Student: What are the target and the starting binder?

Tutor: The target is a resolvase/invertase-type recombinase catalytic domain-containing protein from Pseudonocardiaceae. Every structure and every effect on binding discussed here is computed, not measured, so read each one as a prediction.

Target sequence: MSNLKPLAYGYLRLSPEIDDGTVRVIELKVKQHAEALGYEFATYFYEDGSGCFSAWNELLTEVQRADAHHVIVPSLDHLTSHPILRLSLLQRAQEAKVEVHELSDE
Starting nanobody, numbered sequentially along the chain: QVQLQESGGGLVQAGGSLRLSCAASGGSSSRLVRAWFRQAPGKAREFAAGISPFGSEIDYEDSVKGRFTISRDNAKNTMYLQMNSLKPEDTAVYYCAAQKRLSFIGASPEELYDYWGKGTQVTVSS

Folding the sequences together gives this model.
């Protein structure tokens, strides 16, 4: 039952006000992007609110466990909008040999 | 702690329909309810259908594809399983299941699920 395609994961930060329909549109775009890049889509990790990175840390643990190297985000603002913190989080991903992919520029 | 309660099971003739509900309570429970499993007499519990926290990803065990429809209403903390064209081999106890940290869709091992309902019996007669 092995899958020959590399795995990719989604990471989404949810605002408290976001409705389910909007999340579903974003999820579809993330999965379609992973598939367009040639990856097998695994699952989504969700960060609930601002200032929290527990799901990001769990995601990095899971990609290491699965020997995966790809994370799709809608934009880097889903990781953080804070520029210095963003660099630190991306360096952590790079150290875990994870490439972070954004959807198209918007 | 998430608490799960199934309802809607019963006796039905082959070719009939049932709709199962899984009510969740506690915490952010609407996002945690992921899947229906079923256990036929004398068999291991097996995955039947799964749905991602917001409904964008759905997967079915092959034997139920096209007959079963999973859905969720997060405002009501409820997951549903609409079962049409029922067959005697669908006879089983149906369980809803939830987890917090991992949401794979598909035939996920039951060991990945942290919370389980008590089950509801579905019996399909010939």
């Amino acid at each position: 039952m092995s899958n020959l395609k590399p795995l990719a994961y989604g990471y989404l930060r949810l605002s408290p006000e976001i409705d389910d329909g909007t999340v579903r549109v974003i999820e579809l775009k993330v999965k379609q992007h992973a598939e367009a890049l040639g990856y097998e889509f695994a699952t989504y990790f969700y960060e609930d609110g601002s200032g929290c990175f527990s799901a990001w840390n769990e995601l990095l643990t899971e990609v290491q466990r699965a020997d995966a190297h790809h994370v799709i985000v809608p934009s880097l603002d889903h990781l953080t909008s804070h520029p210095i913190l963003r660099l630190s989080l991306l360096q952590r991903a790079q150290e875990a040999k994870v490439e972070v992919h954004e959807l198209s520029d918007e | 702690q998430v608490q799960l309660q199934e309802s809607g099971g019963g006796l039905v003739q082959a070719g009939g329909s049932l709709r199962l509900s899984c009510a969740a309570s506690g915490g952010s429970s609407s996002r945690l309810v992921r899947a229906w499993f079923r256990q036929a007499p004398g068999k291991a519990r097996e995955f039947a259908a799964g749905i991602s926290p917001f409904g964008s990803e759905i997967d079915y065990e092959d034997s139920v594809k096209g007959r079963f429809t999973i859905s969720r209403d997060n405002a009501k903390n409820t997951m549903y399983l609409q079962m049409n064209s029922l067959k005697p081999e669908d006879t089983a106890v149906y369980y809803c299941a939830a987890q917090k940290r991992l949401s794979f869709i598909g035939a996920s091992p039951e060991e990945l699920y942290d919370y389980w309902g008590k089950g509801t019996q579905v019996t399909v007669s010939s």

Student: The first candidate carries three substitutions: P53Y and G55R in CDR2, and F104Y in CDR3. How does it fare?

Tutor: Together they are predicted to weaken binding, so the starting design remains the working design. Neither the start nor this candidate has a modelled pose that can be trusted, so there are no contacts to compare. The drop can't be assigned to the added ring at 53, the bulky charge at 55 or the extra hydroxyl at 104.

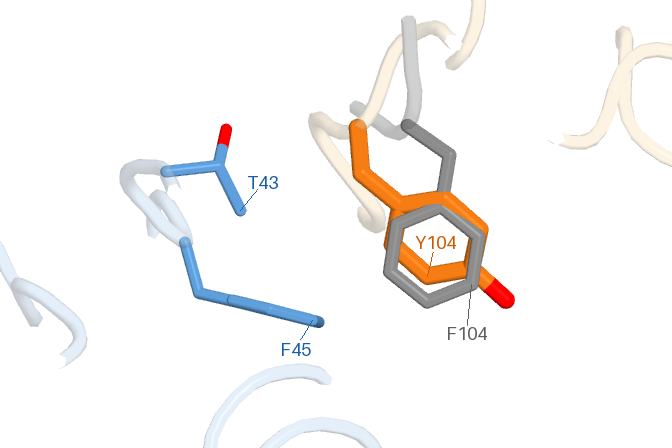
F104Y, with the old side chain in gray, the new one in orange and the target's Thr43 and Phe45 in blue. Only one of the repeated predictions is pictured each time, with dashes for its possible hydrogen bonds; the text counts only contacts that most of the models share.

Student: Next comes a single substitution in CDR2, S56G, which removes a small polar side chain. What does that do?

Tutor: Predicted binding is about unchanged, and the working design stays as it was. In the candidate's model, Gly56 only grazes the target's Arg24 and Glu27. The starting design still offers no reliable pose for comparison, so this says little about what Ser56 contributes once the binder is well placed.

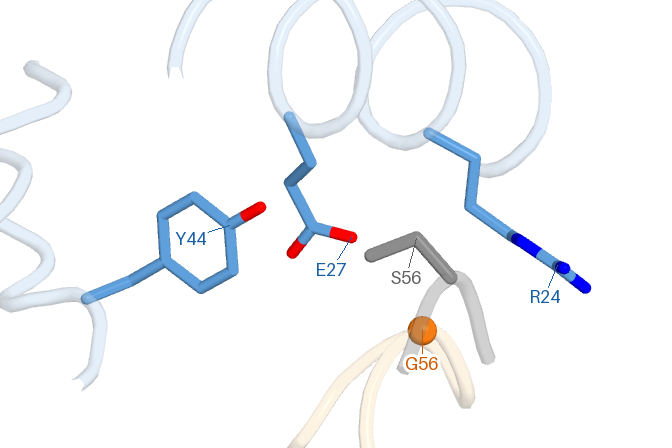
S56G, with the target's Arg24, Glu27 and Tyr44 drawn.

Student: L112K swaps a greasy residue for a positively charged one near the end of CDR3. Does it matter?

Tutor: It is predicted to strengthen binding greatly, and Lys112 is carried forward in the new working design. Yet Lys112 makes no lasting contact with the target, so the contacts don't explain the gain. An indirect effect on the binder itself is possible. The working design now has a modelled interface that can be read residue by residue.

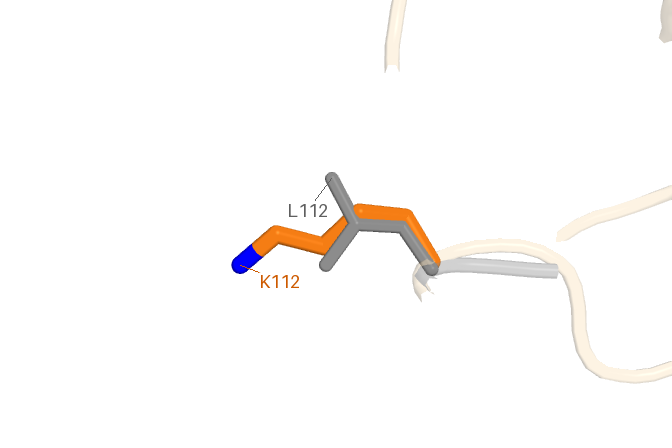
L112K, where no target residue is close enough to be drawn.

Student: With Lys112 in place, G55I puts a branched, nonpolar side chain where CDR2 has a glycine. What follows?

Tutor: This substitution is predicted to weaken binding greatly, and the working design keeps Gly55. Glycine makes only slight contact with the target's Arg24, so little direct contact is at stake. The likelier problem is size: the bulk of isoleucine may not be tolerated here. The candidate has no dependable pose to show how.

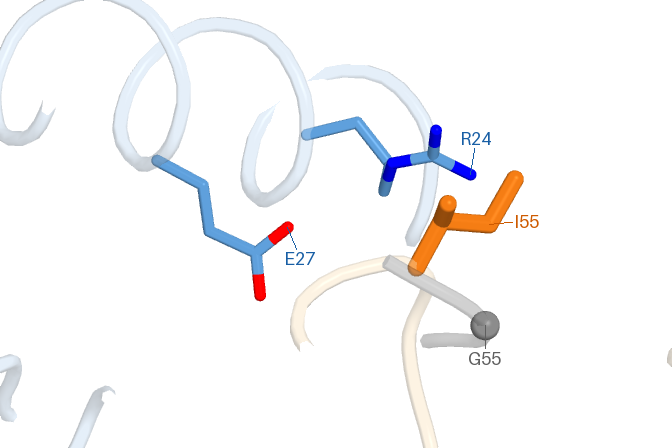
G55I, with the target's Arg24 and Glu27 drawn.

Student: L102Y replaces a nonpolar CDR3 residue with a larger aromatic one. Is that an improvement?

Tutor: No real change is predicted, so Leu102 stays. Leucine packs against the target's Tyr46 and Asp48, while tyrosine packs against Ala55 instead. Both side chains offer nonpolar surface, which may be why one set of contacts can stand in for the other.

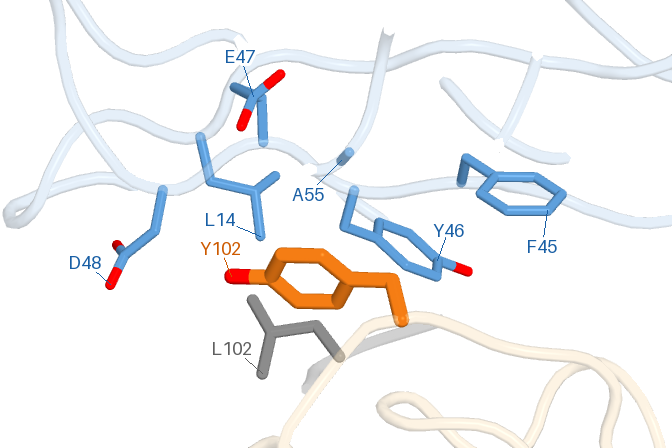
L102Y, with the target's Leu14, Phe45, Tyr46, Glu47, Asp48 and Ala55 drawn.

Student: Another candidate combines S56F in CDR2 with L102I and I105V in CDR3. How does the trio do?

Tutor: The trio is predicted to weaken binding greatly, and none of it is kept. In the working design, Ser56 hydrogen-bonds to the target's Glu27 and lies against Arg24. Leu102 packs on Tyr46 and Asp48, and Ile105 lightly touches Phe45 and Glu62. The candidate's pose is too uncertain to say which of these survive. Phenylalanine cannot make serine's side-chain hydrogen bond, which may contribute, but the three effects are not separated.

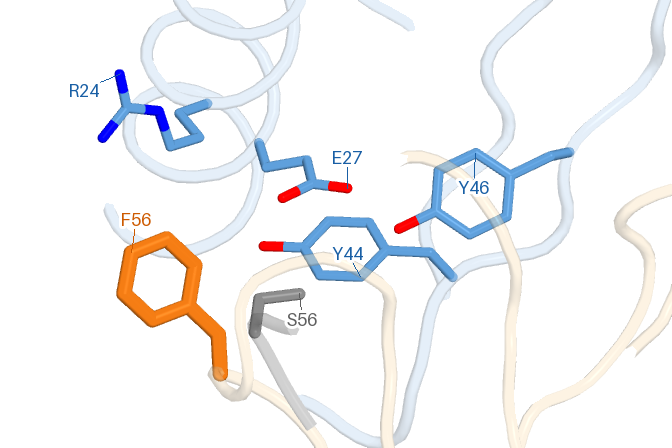
S56F, with the target's Arg24, Glu27, Tyr44 and Tyr46 drawn.

Student: F54H, in CDR2, trades one ring for a smaller, more polar one. Is the ring alone enough?

Tutor: Apparently not: the substitution is predicted to weaken binding greatly, and Phe54 stays. Phe54 packs against the target's Leu14, Asp20, Val23, Arg24, Glu27 and Tyr46, and its backbone hydrogen-bonds to Arg24. With histidine, the model no longer settles on a credible pose. Histidine's greater polarity probably suits this broad packing site less well. Because this is a single change, the loss belongs to position 54.

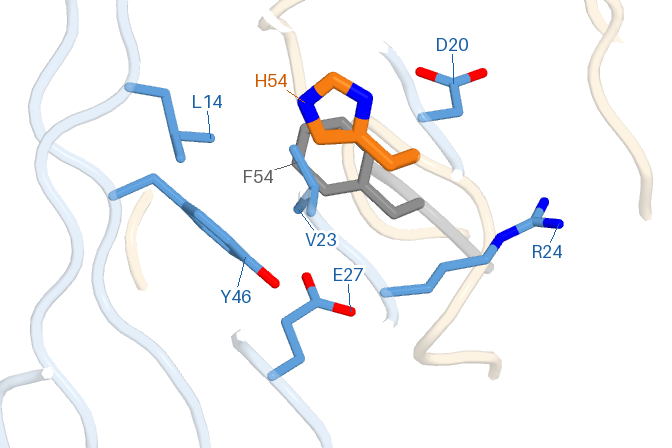
F54H, with the target's Leu14, Asp20, Val23, Arg24, Glu27 and Tyr46 drawn.

Student: S103E, in CDR3, exchanges a small neutral residue for a longer, negatively charged one. What is the result?

Tutor: Binding is predicted to weaken greatly, so Ser103 remains in the working design. Serine packs against the target's Phe45. A longer, charged side chain is probably a poor match for that aromatic neighbor, though the candidate has no trustworthy pose in which to see the clash or the lost contact.

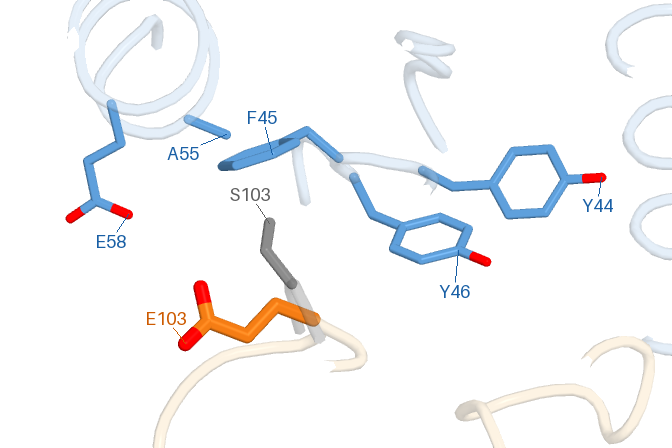
S103E, with the target's Tyr44, Phe45, Tyr46, Ala55 and Glu58 drawn.

Student: Now F54R, L102R and S103I arrive together, one in CDR2 and two in CDR3. How does this candidate compare?

Tutor: It is predicted to weaken binding greatly, and the working design is unchanged. Three packing residues are altered at once: Phe54 on its broad site, Leu102 against the target's Tyr46 and Asp48, and Ser103 against Phe45. No firm pose remains. Losing the aromatic ring at 54 is a plausible contributor, given the histidine result, but the shares of the other two can't be told apart.

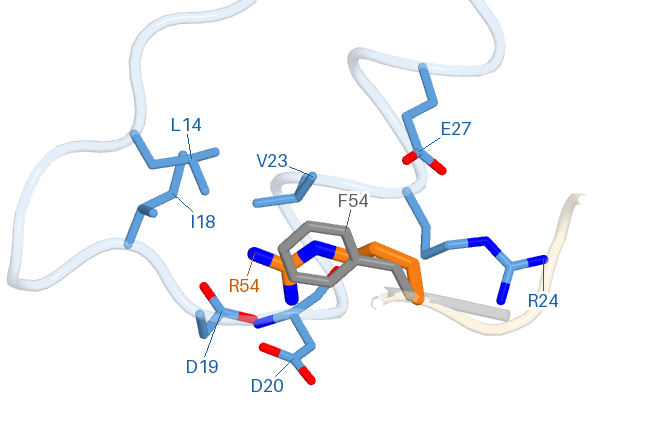
F54R, with the target's Leu14, Ile18, Asp19, Asp20, Val23, Arg24 and Glu27 drawn.

Student: P109I sits further along CDR3 and replaces a rigid proline with isoleucine. Does it change anything?

Tutor: Yes, it is predicted to strengthen binding greatly, and Ile109 joins Lys112 in the working design. Neither proline nor isoleucine holds a steady contact with the target here. The differences are elsewhere in CDR3: Ile105 now packs against Thr43 and Glu62, while the backbone of Phe104 loses a hydrogen bond to Thr43. Perhaps removing the rigid proline lets the loop settle differently, but these modest shifts don't fully explain so large a gain.

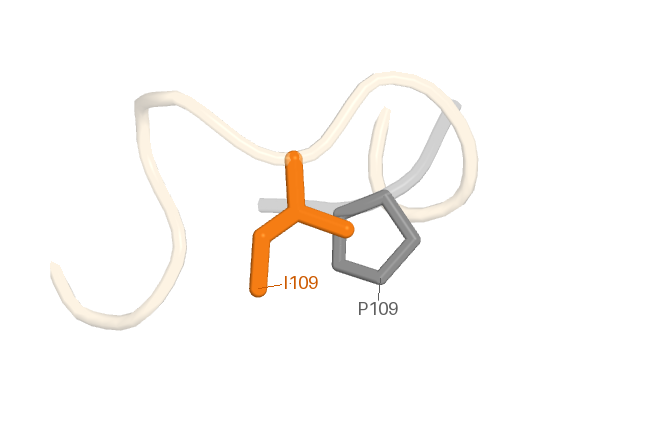
P109I, where no target residue is close enough to be drawn.

Student: The next candidate changes R31S in CDR1 along with G55A and E57Y in CDR2. What happens?

Tutor: The set is predicted to weaken binding greatly, and the working design keeps all three original residues. Arg31 forms a salt bridge with the target's Asp20 and hydrogen-bonds to the backbone of Ile18. Glu57 hydrogen-bonds to Thr43 and packs on Thr43 and Tyr44, whereas Gly55 has no steady contact. Serine is uncharged, so it cannot keep the salt bridge, and that may be part of the loss. The pose is unreliable, and the three changes remain entangled.

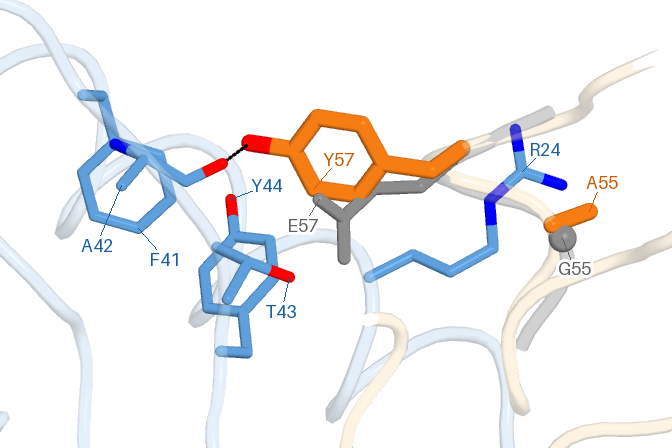
E57Y and G55A, with the target's Arg24, Phe41, Ala42, Thr43 and Tyr44 drawn.

Student: I105L, in CDR3, is a subtle change from one nonpolar side chain to another. Does the shape matter?

Tutor: Not noticeably: predicted binding is about the same, and Ile105 stays. Isoleucine packs against the target's Thr43, Phe45 and Glu62, while leucine keeps only the Glu62 contact. Their similar size and nonpolar character may explain why the exchange costs so little, even with fewer contacts.

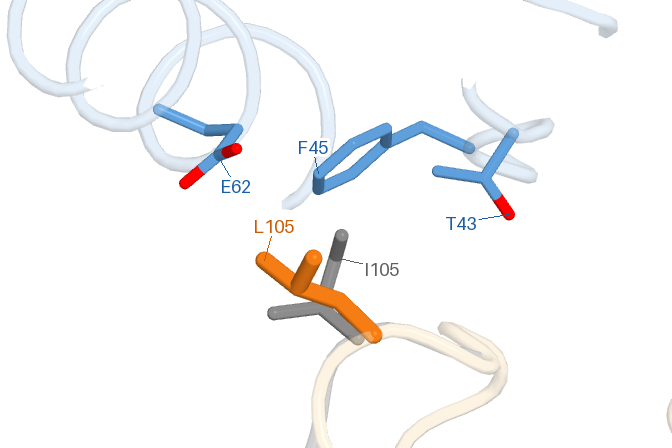
I105L, with the target's Thr43, Phe45 and Glu62 drawn.

Student: What about F54P and E57D in CDR2, combined with S103G in CDR3?

Tutor: This combination is predicted to weaken binding greatly, and the working design stands. At stake are the wide packing of Phe54, the contacts of Glu57 with the target's Thr43 and Tyr44, and the packing of Ser103 on Phe45. The candidate has no convincing pose. Proline has no aromatic ring to fill the site of Phe54, which likely hurts, but the effects of the shorter acid at 57 and the glycine at 103 are not isolated.

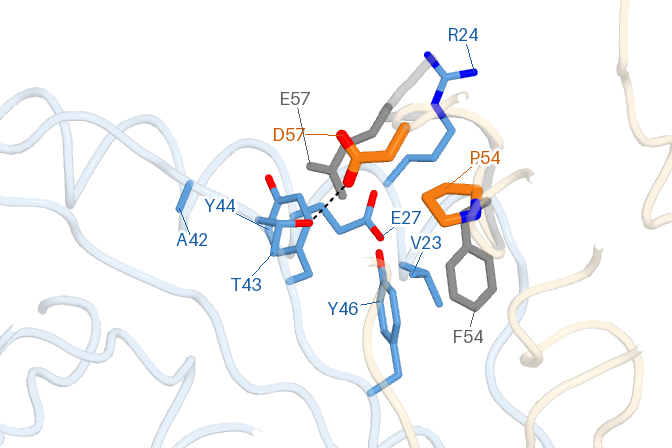
F54P and E57D, with the target's Val23, Arg24, Glu27, Ala42, Thr43, Tyr44 and Tyr46 drawn.

Student: Another trio follows: S56Y in CDR2, with R101T and F104N in CDR3. How does it score against the working design?

Tutor: It is predicted to weaken binding greatly, and nothing is carried forward. In the working design, Ser56 hydrogen-bonds to the target's Glu27, Arg101 forms a salt bridge with Glu58, and Phe104 lightly touches Thr43 and Tyr44. Threonine cannot replace the charge of arginine, and asparagine lacks an aromatic ring. Either could matter, as could the bulk of tyrosine at 56, but without a reliable pose the cause stays open.

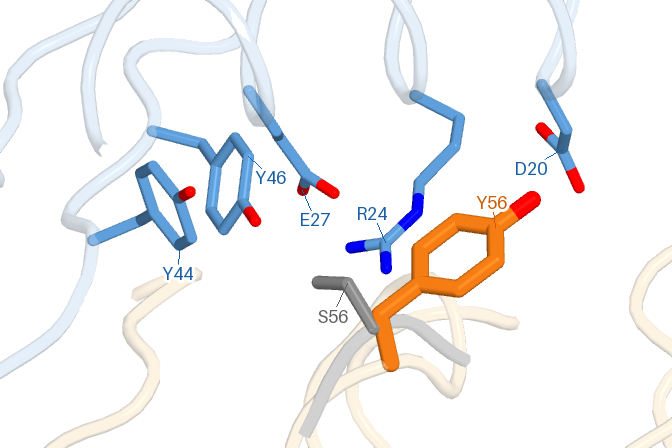
S56Y, with the target's Asp20, Arg24, Glu27, Tyr44 and Tyr46 drawn.

Student: E57I tests position 57 alone, replacing a charged residue with a nonpolar one. Is the charge needed?

Tutor: It seems not, since predicted binding barely moves; the working design keeps Glu57. Glutamate's hydrogen bond to the target's Thr43 disappears, along with the packing there, but isoleucine still packs on Tyr44. Its nonpolar surface may make up for the lost polar contact.

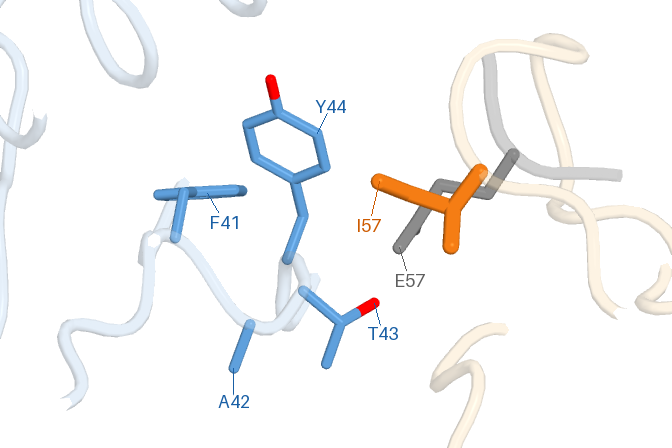
E57I, with the target's Phe41, Ala42, Thr43 and Tyr44 drawn.

Student: Three CDR3 substitutions come next: Q99R, R101P and S108G. What do they do together?

Tutor: Together they are predicted to strengthen binding, and all three enter the working design. The salt bridge from Arg101 to the target's Glu58 is gone, but Pro101 packs on Tyr46. Leu102 gives up its packing on Tyr46, gaining a backbone-to-backbone hydrogen bond with that residue and packing on Ser54. Arg31 also adds a hydrogen bond to the backbone of Ser15. These new contacts may outweigh the lost charge pair. Positions 99 and 108 have no steady contact before or after, and the gain can't be credited to any one change.

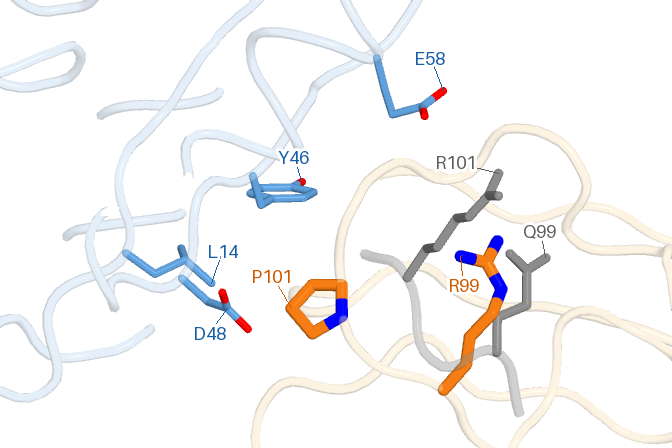
R101P and Q99R, with the target's Leu14, Tyr46, Asp48 and Glu58 drawn.

Student: R31F returns to CDR1 and replaces the positive charge with an aromatic ring. Can packing take over there?

Tutor: Not fully: the substitution is predicted to weaken binding, and Arg31 stays. Arginine hydrogen-bonds to the backbone of the target's Ser15 and Ile18 and pairs with Asp20. Phenylalanine instead packs on Leu14 and Asp48. Asn74 now packs on Asp20, but Phe54 loses contact with Glu27 and Pro101 with Tyr46. An uncharged ring cannot replace the salt bridge, which probably accounts for some of the loss.

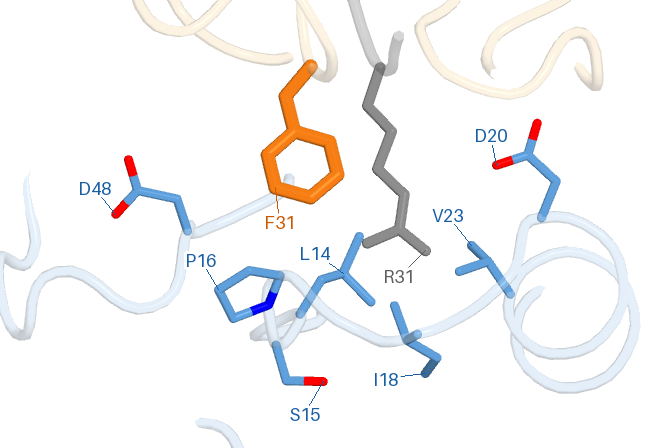
R31F, with the target's Leu14, Ser15, Pro16, Ile18, Asp20, Val23 and Asp48 drawn.

Student: Which design is the overall best, then?

Tutor: It is the working design carrying L112K, P109I, Q99R, R101P and S108G, predicted to bind far more strongly than the start and with a confident modelled interface.

Final design: QVQLQESGGGLVQAGGSLRLSCAASGGSSSRLVRAWFRQAPGKAREFAAGISPFGSEIDYEDSVKGRFTISRDNAKNTMYLQMNSLKPEDTAVYYCAARKPLSFIGAGIEEKYDYWGKGTQVTVSS

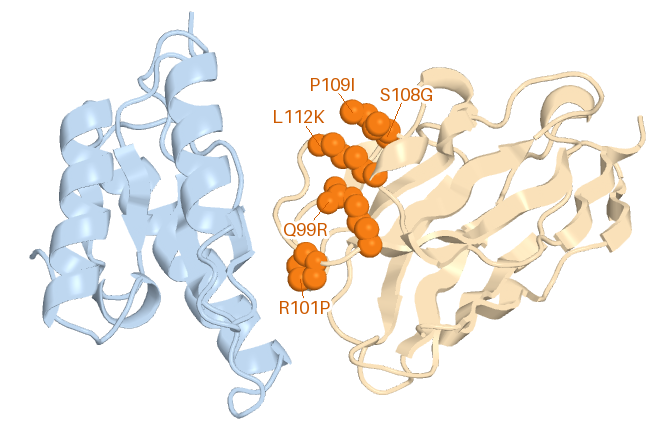
The whole final complex, with the target in pale blue, the binder in pale orange and the side chains that differ from the start as orange spheres.

Student: What does this target want from a binder?

Tutor: The predictions most clearly favor a large, nonpolar aromatic at 54, set among the target's Leu14, Asp20, Val23, Arg24, Glu27 and Tyr46. Histidine alone is costly there, and the groups containing arginine or proline also do badly. At 31 they favor a positive charge facing Asp20, since phenylalanine is weaker.

In CDR3, nonpolar side chains suit 102 and 105: leucine and tyrosine are about equal at 102, as are isoleucine and leucine at 105. Position 103, beside Phe45, favors small, uncharged serine over glutamate; glycine and isoleucine there were tried only within losing groups. Proline at 101 belongs to a favorable trio, so its own worth is unproven.

In CDR2, glycine at 55 is the safe choice, because isoleucine is costly. Serine at 56 can hydrogen-bond to Glu27, but its importance is unsettled: glycine made little difference in the starting design, and larger aromatics appeared only in losing groups. Position 57 accepts glutamate or isoleucine.

Finally, Lys112 and Ile109 bring large predicted gains without steady target contacts, so residues away from the interface deserve attention too. What to avoid is a polar replacement for Phe54, bulk at 55, negative charge at 103 and the loss of positive charge at 31.